How does a small helical protein grip a surface where aromatic rings sit among polar and charged groups? It has to cover the rings with something nonpolar, while offering partners to any polar atoms it takes away from water. That was the problem posed by this site on the endolytic peptidoglycan transglycosylase RlpA, a patch assembled from strands, loops and a stretch of helix.

The target sequence: MSQSGEASWYSATFQGHPTANGERYDGGALTAAHRTLPLGTYVRVRSLATGKSVVVRINDRGPYVKGRIIDLSYAAAEALGLPDARSMRVQVERVEKTQTGSAEDETLATER

The starting design, an 86-residue minibinder: GEEEIERLIENIMEIAKGTKAEKPLKKIIKKLKEGGDRKEIAKELKEFEKKLGKNYKEIFKNEDNSLTRAVSLSQVIFELVDLLNQ

Predicted structure:
């Protein structure tokens, strides 16, 4: 699945508030909201303006703004360069386990 | 621009539709459409946004995704506030 649209990110005022999967929003974690993907899904988000990419885990629902497809944690938005970008357009694709479960799964998770 | 302001208004009202946020936001936006003081209107919008962290569960009826609906509304409000202060 690949989807293009606009991104936004959580305000710091929401730090510590519960997300749809029962976690607390953490602006320092690599997470996002998506309207329909299963909670726990990993997606790669790429900024069309900056060319940067980040992998995030879906832990919340939304956004509910026409044209917006994903709400990012602040850390994810920062990794994409979005706060300084003139365009919020992103491409979102589900990260699928296409390999034998090797070390790449570790690099897709924010273990460090 | 005036086109961007109208787009942001549409986004705000779409998110707020059917919620307790709809009427107060509609009143603030009406002042803008009537040519009201943009800096004062931006201040009203910012004050509404500040209360979202405290009130979003009530506004969105404590639904599982109430937080992310509040986040969406917060961000569109901030964008509009920025344009009104230019």
């Amino acid at each position: 699945m690949s989807q293009s649209g606009e991104a936004s990110w959580y305000s710091a005022t929401f730090q510590g508030h519960p997300t749809a999967n029962g976690e607390r929003y953490d602006g320092g974690a690599l997470t996002a909201a998506h309207r329909t993907l299963p909670l726990g899904t990993y997606v790669r988000v790429r900024s069309l303006a900056t060319g940067k990419s980040v992998v995030v885990r879906i832990n919340d629902r939304g956004p509910y703004v026409k044209g917006r497809i994903i709400d990012l944690s602040y850390a994810a938005a920062e990794a994409l360069g979005l706060p300084d970008a003139r365009s919020m357009r992103v491409q979102v694709e589900r990260v699928e386990k296409t390999q034998t479960g090797s070390a790449e799964d570790e690099t897709l998770a924010t273990e460090r | 621009g005036e086109e961007e302001i109208e787009r942001l208004i549409e986004n705000i009202m779409e998110i707020a539709k059917g919620t307790k946020a709809e009427k107060p936001l509609k009143k603030i936006i009406k002042k803008l459409k009537e040519g009201g003081d943009r800096k004062e209107i931006a201040k009203e919008l910012k004050e509404f946004e500040k209360k979202l962290g405290k009130n979003y569960k009530e506004i969105f009826k404590n639904e599982d995704n109430s937080l992310t609906r509040a986040v969406s509304l917060s961000q569109v409000i901030f964008e509009l506030v920025d344009l009104l202060n230019q």

Every structure and binding effect described here was predicted by computation, and none was measured. A script chose the mutations, and each variant was built from the best design so far and compared with it. Mutated positions always belong to the binder.

## Variant 1: Arg7Asn, Ser74Thr

Arg7, in helix 1, had no lasting contact with the target, while Ser74, in helix 4, lay against target Phe14. Together, Arg7Asn and Ser74Thr were predicted to be neutral. Thr74 still met Phe14, apparently with room for its extra methyl group, and nearby contacts shifted without net benefit. Neither mutation was kept.

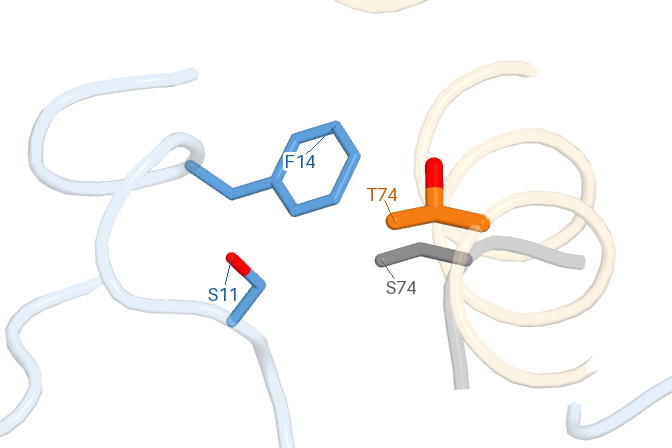
Ser74Thr beside target Ser11 and Phe14, with the old side chain in gray, the new one in orange and target residues in blue. The close-ups each come from a single predicted structure, whose polar contacts are dashed; the text counts only contacts that most of the models share.

## Variant 2: Asp64Glu

Asp64Glu lengthened an acidic loop residue that did not engage the target. The ranking hardly moved, and the starting design stayed. Glu64 kept the charge and likewise found no partner, which probably explains the result.

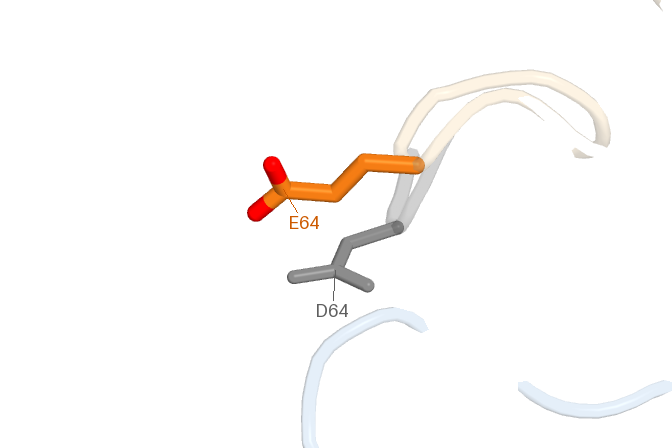
Asp64Glu, with no target residue near enough to draw.

## Variant 3: Ala16Val, Glu22Ala, Leu67Val

Ala16 and Glu22, in helices 1 and 2, lay outside the interface, whereas Leu67 in helix 4 nestled among target Tyr10, Phe14, His17 and Thr19. This variant ranked about level with the start and was set aside. The shorter Val67 reached only target His17 and Pro18, but binder Ser72 gained packing against target Tyr64, perhaps offsetting the loss.

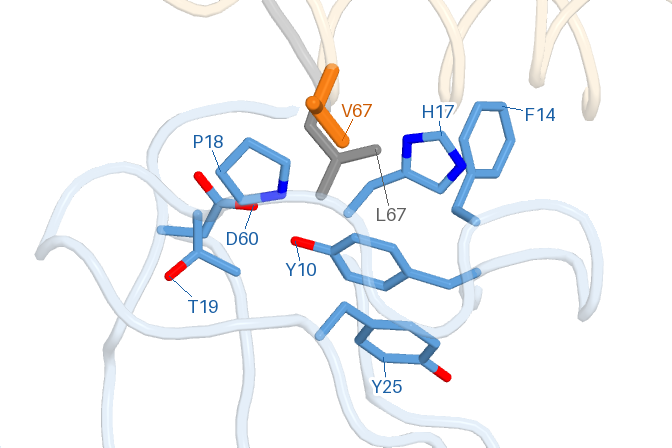
Leu67Val among target Tyr10, Phe14, His17, Pro18 and Thr19.

## Variant 4: Asn65Tyr, Thr68Val, Ser72His

Loop residue Asn65 touched target Tyr64. In helix 4, Thr68 met target Arg61, Gly62 and Tyr64, and Ser72 hydrogen-bonded to the Tyr64 backbone. The calculation disfavored replacing all three, and the variant, which could not be placed reliably on the target, was dropped. Larger rings may have crowded this target loop or cost the hydrogen bond, but no single mutation can be blamed.

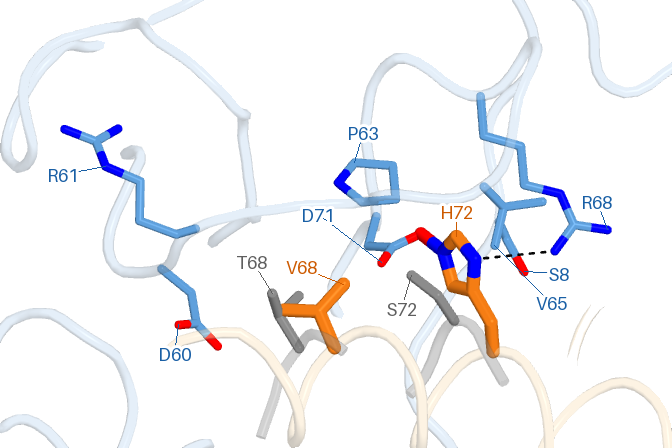
Thr68Val and Ser72His near target Asp60, Arg61, Pro63 and Val65.

## Variant 5: Val71Ile

Val71Ile added one carbon to a helix 4 side chain resting against target Tyr10 and Phe14. It was predicted to be deleterious, so valine stayed. No dependable binding geometry emerged. Since both residues are hydrophobic and beta-branched, the likely problem was limited room beside the rings.

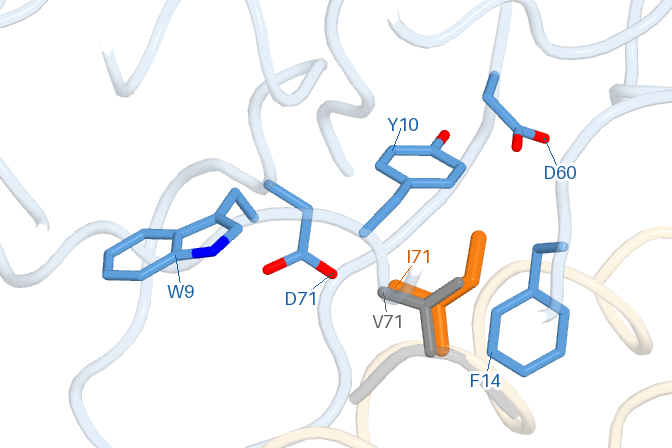
Val71Ile with target Trp9, Tyr10, Phe14, Asp60 and Asp71.

## Variant 6: Gln75Asn

Gln75, in helix 4, lay along target strand residues Ser8 and Trp9 and hydrogen-bonded to the Trp9 backbone. Gln75Asn ranked better and became the best design so far. Asn75 retained only the Ser8 contact, while binder Val71 now reached target Asp71. The shorter amide may have let the helix settle more snugly, outweighing the hydrogen bond missing from this model.

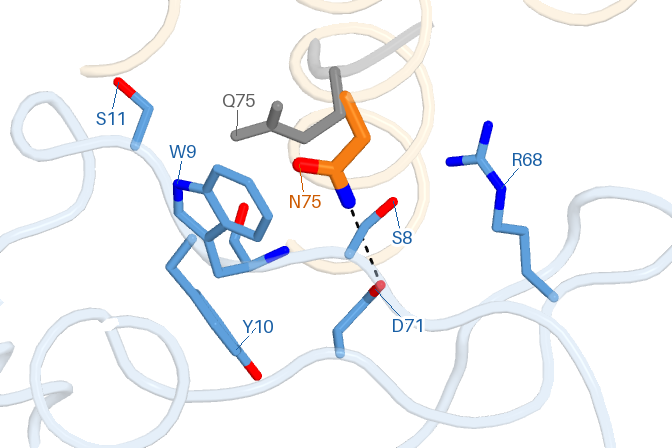
Gln75Asn alongside target Ser8, Trp9, Arg68 and Asp71.

## Variant 7: Glu49Tyr, Thr68Phe, Asn75Gln

Glu49, in helix 3, hydrogen-bonded to target Ser11, Thr68 sat against target Asp60, Arg61 and Tyr64, and Asn75 touched target Ser8. The triple mutant ranked far lower and was discarded, with no convincing complex to inspect. Restoring glutamine undid the previous gain, and a phenyl ring at 68 may have been too bulky, though these effects were not separated.

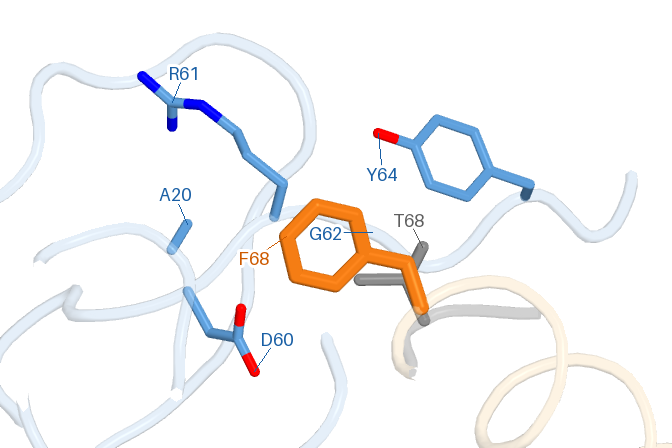
Thr68Phe near target Asp60, Arg61, Gly62 and Tyr64.

## Variant 8: Ala70Leu

Ala70Leu enlarged a helix 4 residue whose methyl group touched target Phe14. The variant was predicted to bind much more weakly and was not kept. Its position on the target was uncertain, so no contacts explain the drop. Leucine's branched shape may have fitted poorly here, despite its suitable hydrophobicity.

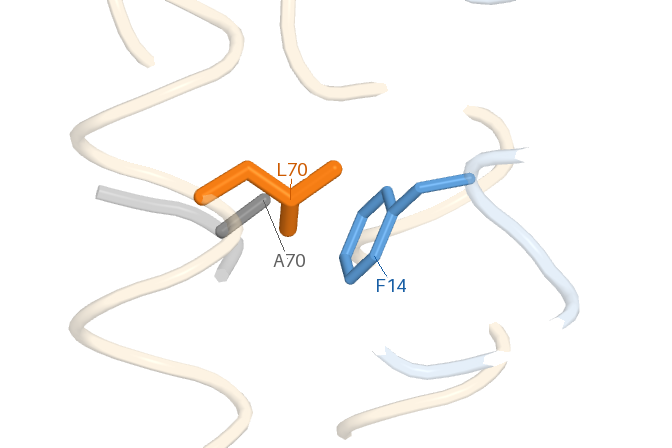
Ala70Leu next to target Phe14.

## Variant 9: Lys50Phe, Thr68Asp

Lys50, in helix 3, made a backbone hydrogen bond to target Thr13, and Thr68 still contacted target Asp60, Arg61 and Tyr64. The calculation strongly disfavored this pair of mutations, which gave no reliable complex and was dropped. A carboxylate near target Asp60 could have been repelled, although Lys50Phe may share the responsibility.

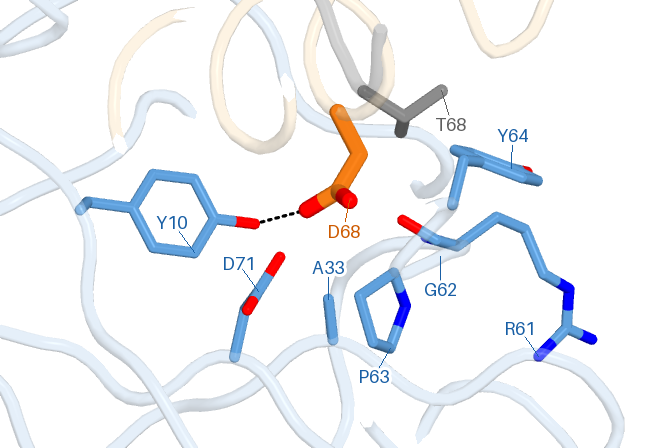
Thr68Asp with target Tyr10, Arg61, Tyr64 and Asp71.

## Variant 10: Thr68Gly, Arg69Tyr

Thr68Gly removed the side chain facing target Asp60, Arg61 and Tyr64, and Arg69Tyr replaced a helix 4 neighbor that had no persistent partner. The result ranked far higher, and both mutations were carried forward.

Gly68 only grazed Arg61 and Tyr64, but Tyr69 now leaned against Tyr64, as did binder Ser72. Binder Asn65 gained a hydrogen bond to that same tyrosine and contact with Arg61. Glycine usually costs a helix stability, but here it may have made room for the target loop while the new ring supported it. Neither mutation was tested alone.

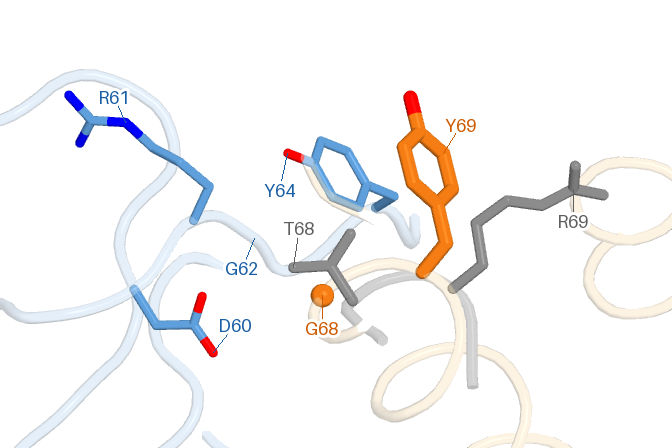
Thr68Gly and Arg69Tyr beside target Asp60, Arg61, Gly62 and Tyr64.

## Variant 11: Glu2Lys, Gly53Ala, Leu67Phe

Glu2, in helix 1, was outside the interface. Gly53, in helix 3, made a backbone hydrogen bond to target His17, and Leu67 contacted target Tyr10, Phe14, His17 and Thr19. Predicted binding was essentially unchanged, and the variant was not adopted. Phe67 also reached target Pro18 and Asp60, and Ala53 brushed Phe14 and His17. However, binder Leu52, Val71 and Asn75 lost contacts, suggesting that the larger ring's reach came with a trade-off.

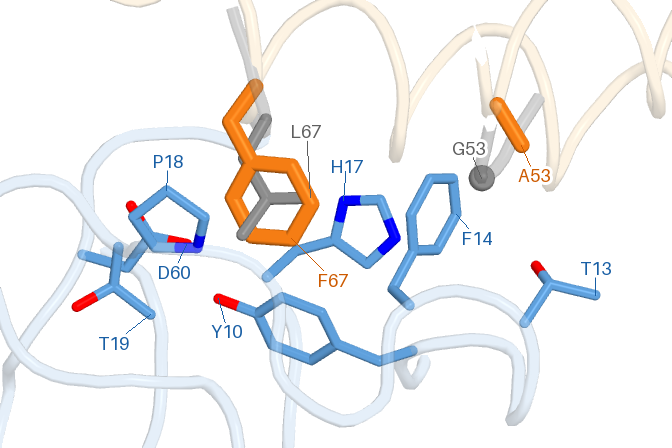
Leu67Phe and Gly53Ala around target Tyr10, Phe14, His17 and Pro18.

## Variant 12: Ile15Gln, Ala70Tyr, Phe78Glu

Ile15, in helix 1, skimmed target Tyr64 and Val65. In helix 4, Ala70 met target Phe14 and Phe78 lightly touched target Ser11. The combination was predicted to be highly deleterious and was rejected, leaving no trustworthy complex. Making two hydrophobic residues polar may have disturbed the binder's own packing.

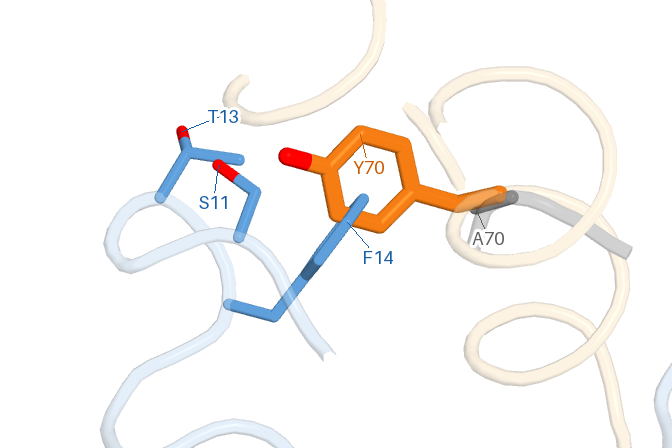
Ala70Tyr laid onto the earlier design's pose, with target Ser11, Thr13 and Phe14.

## Variant 13: Glu49Asn, Ala70Tyr, Phe78Ser

Ala70, beside target Phe14, again became tyrosine, this time with mutations at Glu49, which hydrogen-bonded to target Ser11, and Phe78, which grazed it. The variant ranked about the same as the best design so far and did not replace it. Tyr70 contacted Phe14, binder Leu52 and Leu67 lost that ring, and Asn49 and Ser78 had no lasting partners. Position 70 could evidently accept a large residue in some settings, which casts suspicion on Ile15Gln or Phe78Glu in the previous variant.

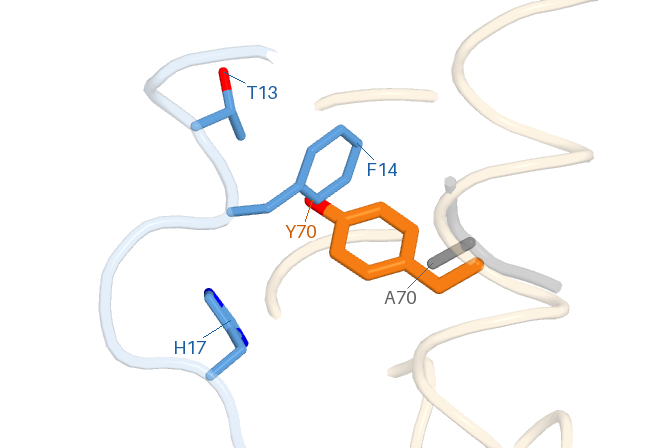
Ala70Tyr with target Thr13, Phe14 and His17.

## Variant 14: Ile15Arg, Ser72Lys

Ile15 lay at the edge of target Tyr64 and Val65, while Ser72 both touched Tyr64 and hydrogen-bonded to its backbone. With long, positive side chains at both positions, the design ranked far worse and was dropped. It had no well-defined binding mode. Lysine probably could not reproduce serine's close fit, though the arginine could also have interfered.

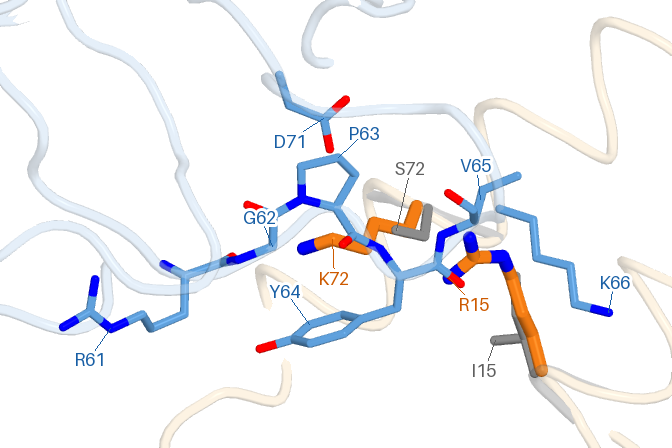
Ser72Lys and Ile15Arg laid onto the earlier design's pose, near target Pro63, Tyr64, Val65 and Lys66.

## Variant 15: Leu67Val, Asn75Gln

Leu67 sat among target Tyr10, Phe14, His17 and Thr19, and Asn75 by now hydrogen-bonded to target Ser8. Much weaker binding was predicted for the double mutant, so both residues stayed. Val67 only skimmed target Phe14, Pro18 and Asp60. Gln75 regained the hydrogen bond to the target Trp9 backbone, but binder Val71 lost target Asp71, mirroring variant 6. Since Leu67Val had been tolerated in variant 3, the glutamine, the altered surroundings or both may have mattered.

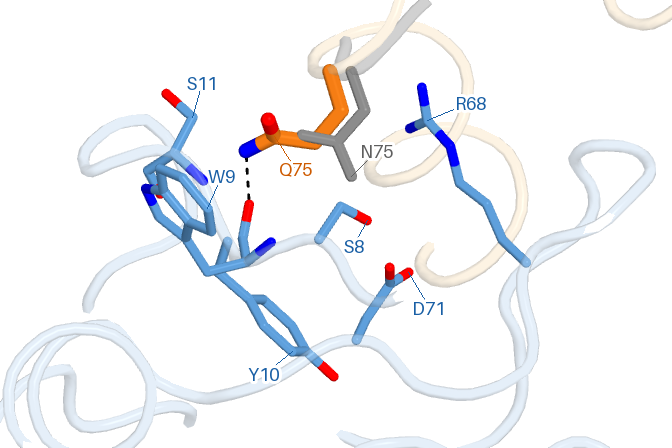
Asn75Gln alongside target Ser8, Trp9, Arg68 and Asp71.

## Variant 16: Arg38Pro, Gly53Ala, Asn65Glu

Arg38, in helix 3, made no regular target contact, and Gly53 had its backbone hydrogen bond to target His17. Asn65 touched target Arg61 and Tyr64 and hydrogen-bonded to the latter. This set was predicted to be beneficial, and all three mutations were kept.

Ala53 rested against target Thr13 and Phe14, while binder Leu52 lost Phe14 and Pro38 stayed out of the interface. Glu65 preserved the asparagine's contacts and brought a negative charge near Arg61. That attraction or the new methyl packing may have helped, but the credit cannot be divided, and Gly53Ala had also appeared in a neutral variant.

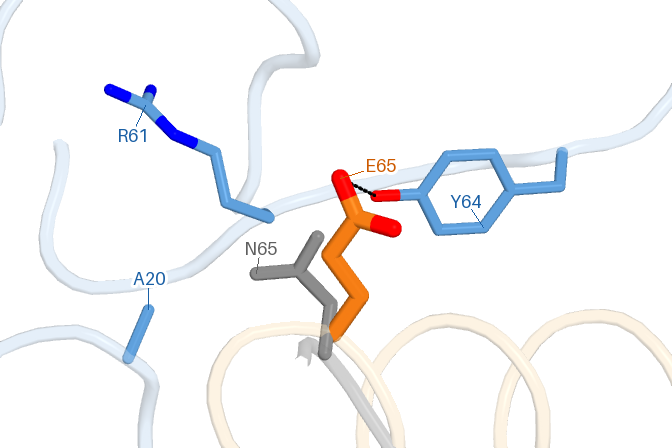
Asn65Glu near target Ala20, Arg61 and Tyr64.

## Variant 17: Asn11Arg, Tyr69Thr, Val71Lys

Asn11, in helix 1, contacted target Val65, Tyr69 lay against target Tyr64, and Val71 met target Tyr10, Phe14 and Asp71. The mutations were heavily disfavored by the calculation and were not kept. With no credible complex, the cause is uncertain, but losing an aromatic contact and forcing lysine into a tight, largely nonpolar spot are both plausible.

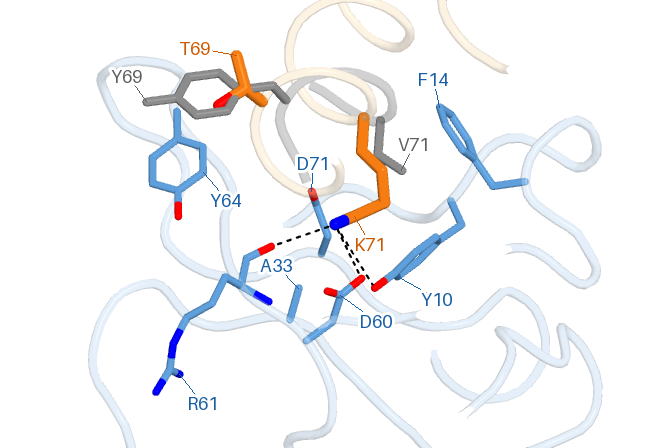
Val71Lys and Tyr69Thr with target Tyr10, Phe14, Tyr64 and Asp71.

## The final design

The best design overall was variant 16, which ranked far better than the start and had a confidently predicted interface. It carried Arg38Pro, Gly53Ala, Asn65Glu, Thr68Gly, Arg69Tyr and Gln75Asn.

Its sequence: GEEEIERLIENIMEIAKGTKAEKPLKKIIKKLKEGGDPKEIAKELKEFEKKLAKNYKEIFKNEDESLGYAVSLSNVIFELVDLLNQ

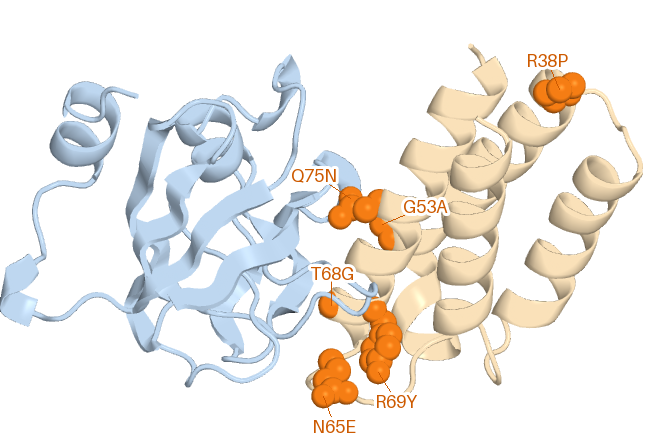
The whole final complex, with the target in pale blue, the binder in pale orange and side chains that differ from the start as orange spheres.

## What this target wants

The predictions favored an interface carried mainly by binder helix 4. Around target Tyr10 and Phe14, they favored modest nonpolar side chains: Leu67, Ala70 and Val71, flanked by the small Ala53 and Ser74. Binder Tyr56 and Lys57 extended this patch to target His17 and Pro18, though neither was varied.

At the target loop bearing Arg61 and Tyr64, the favored binder combination was a hydrogen-bonding glutamate at 65, glycine at 68, an aromatic ring at 69 and a small hydroxyl at 72. Beside target Ser8 and Trp9, asparagine at 75 was preferred to glutamine, and in the final model it hydrogen-bonded to both. Binder Glu79, also never varied, formed a salt bridge with target Arg68.

The predictions argued against isoleucine at 71 and leucine at 70, although tyrosine at 70 was tolerated in one combination. Less directly, because those mutations came in groups, they also argued against bulky or acidic residues at 68, large ones at 72, lysine at 71 and polar replacements for Ile15.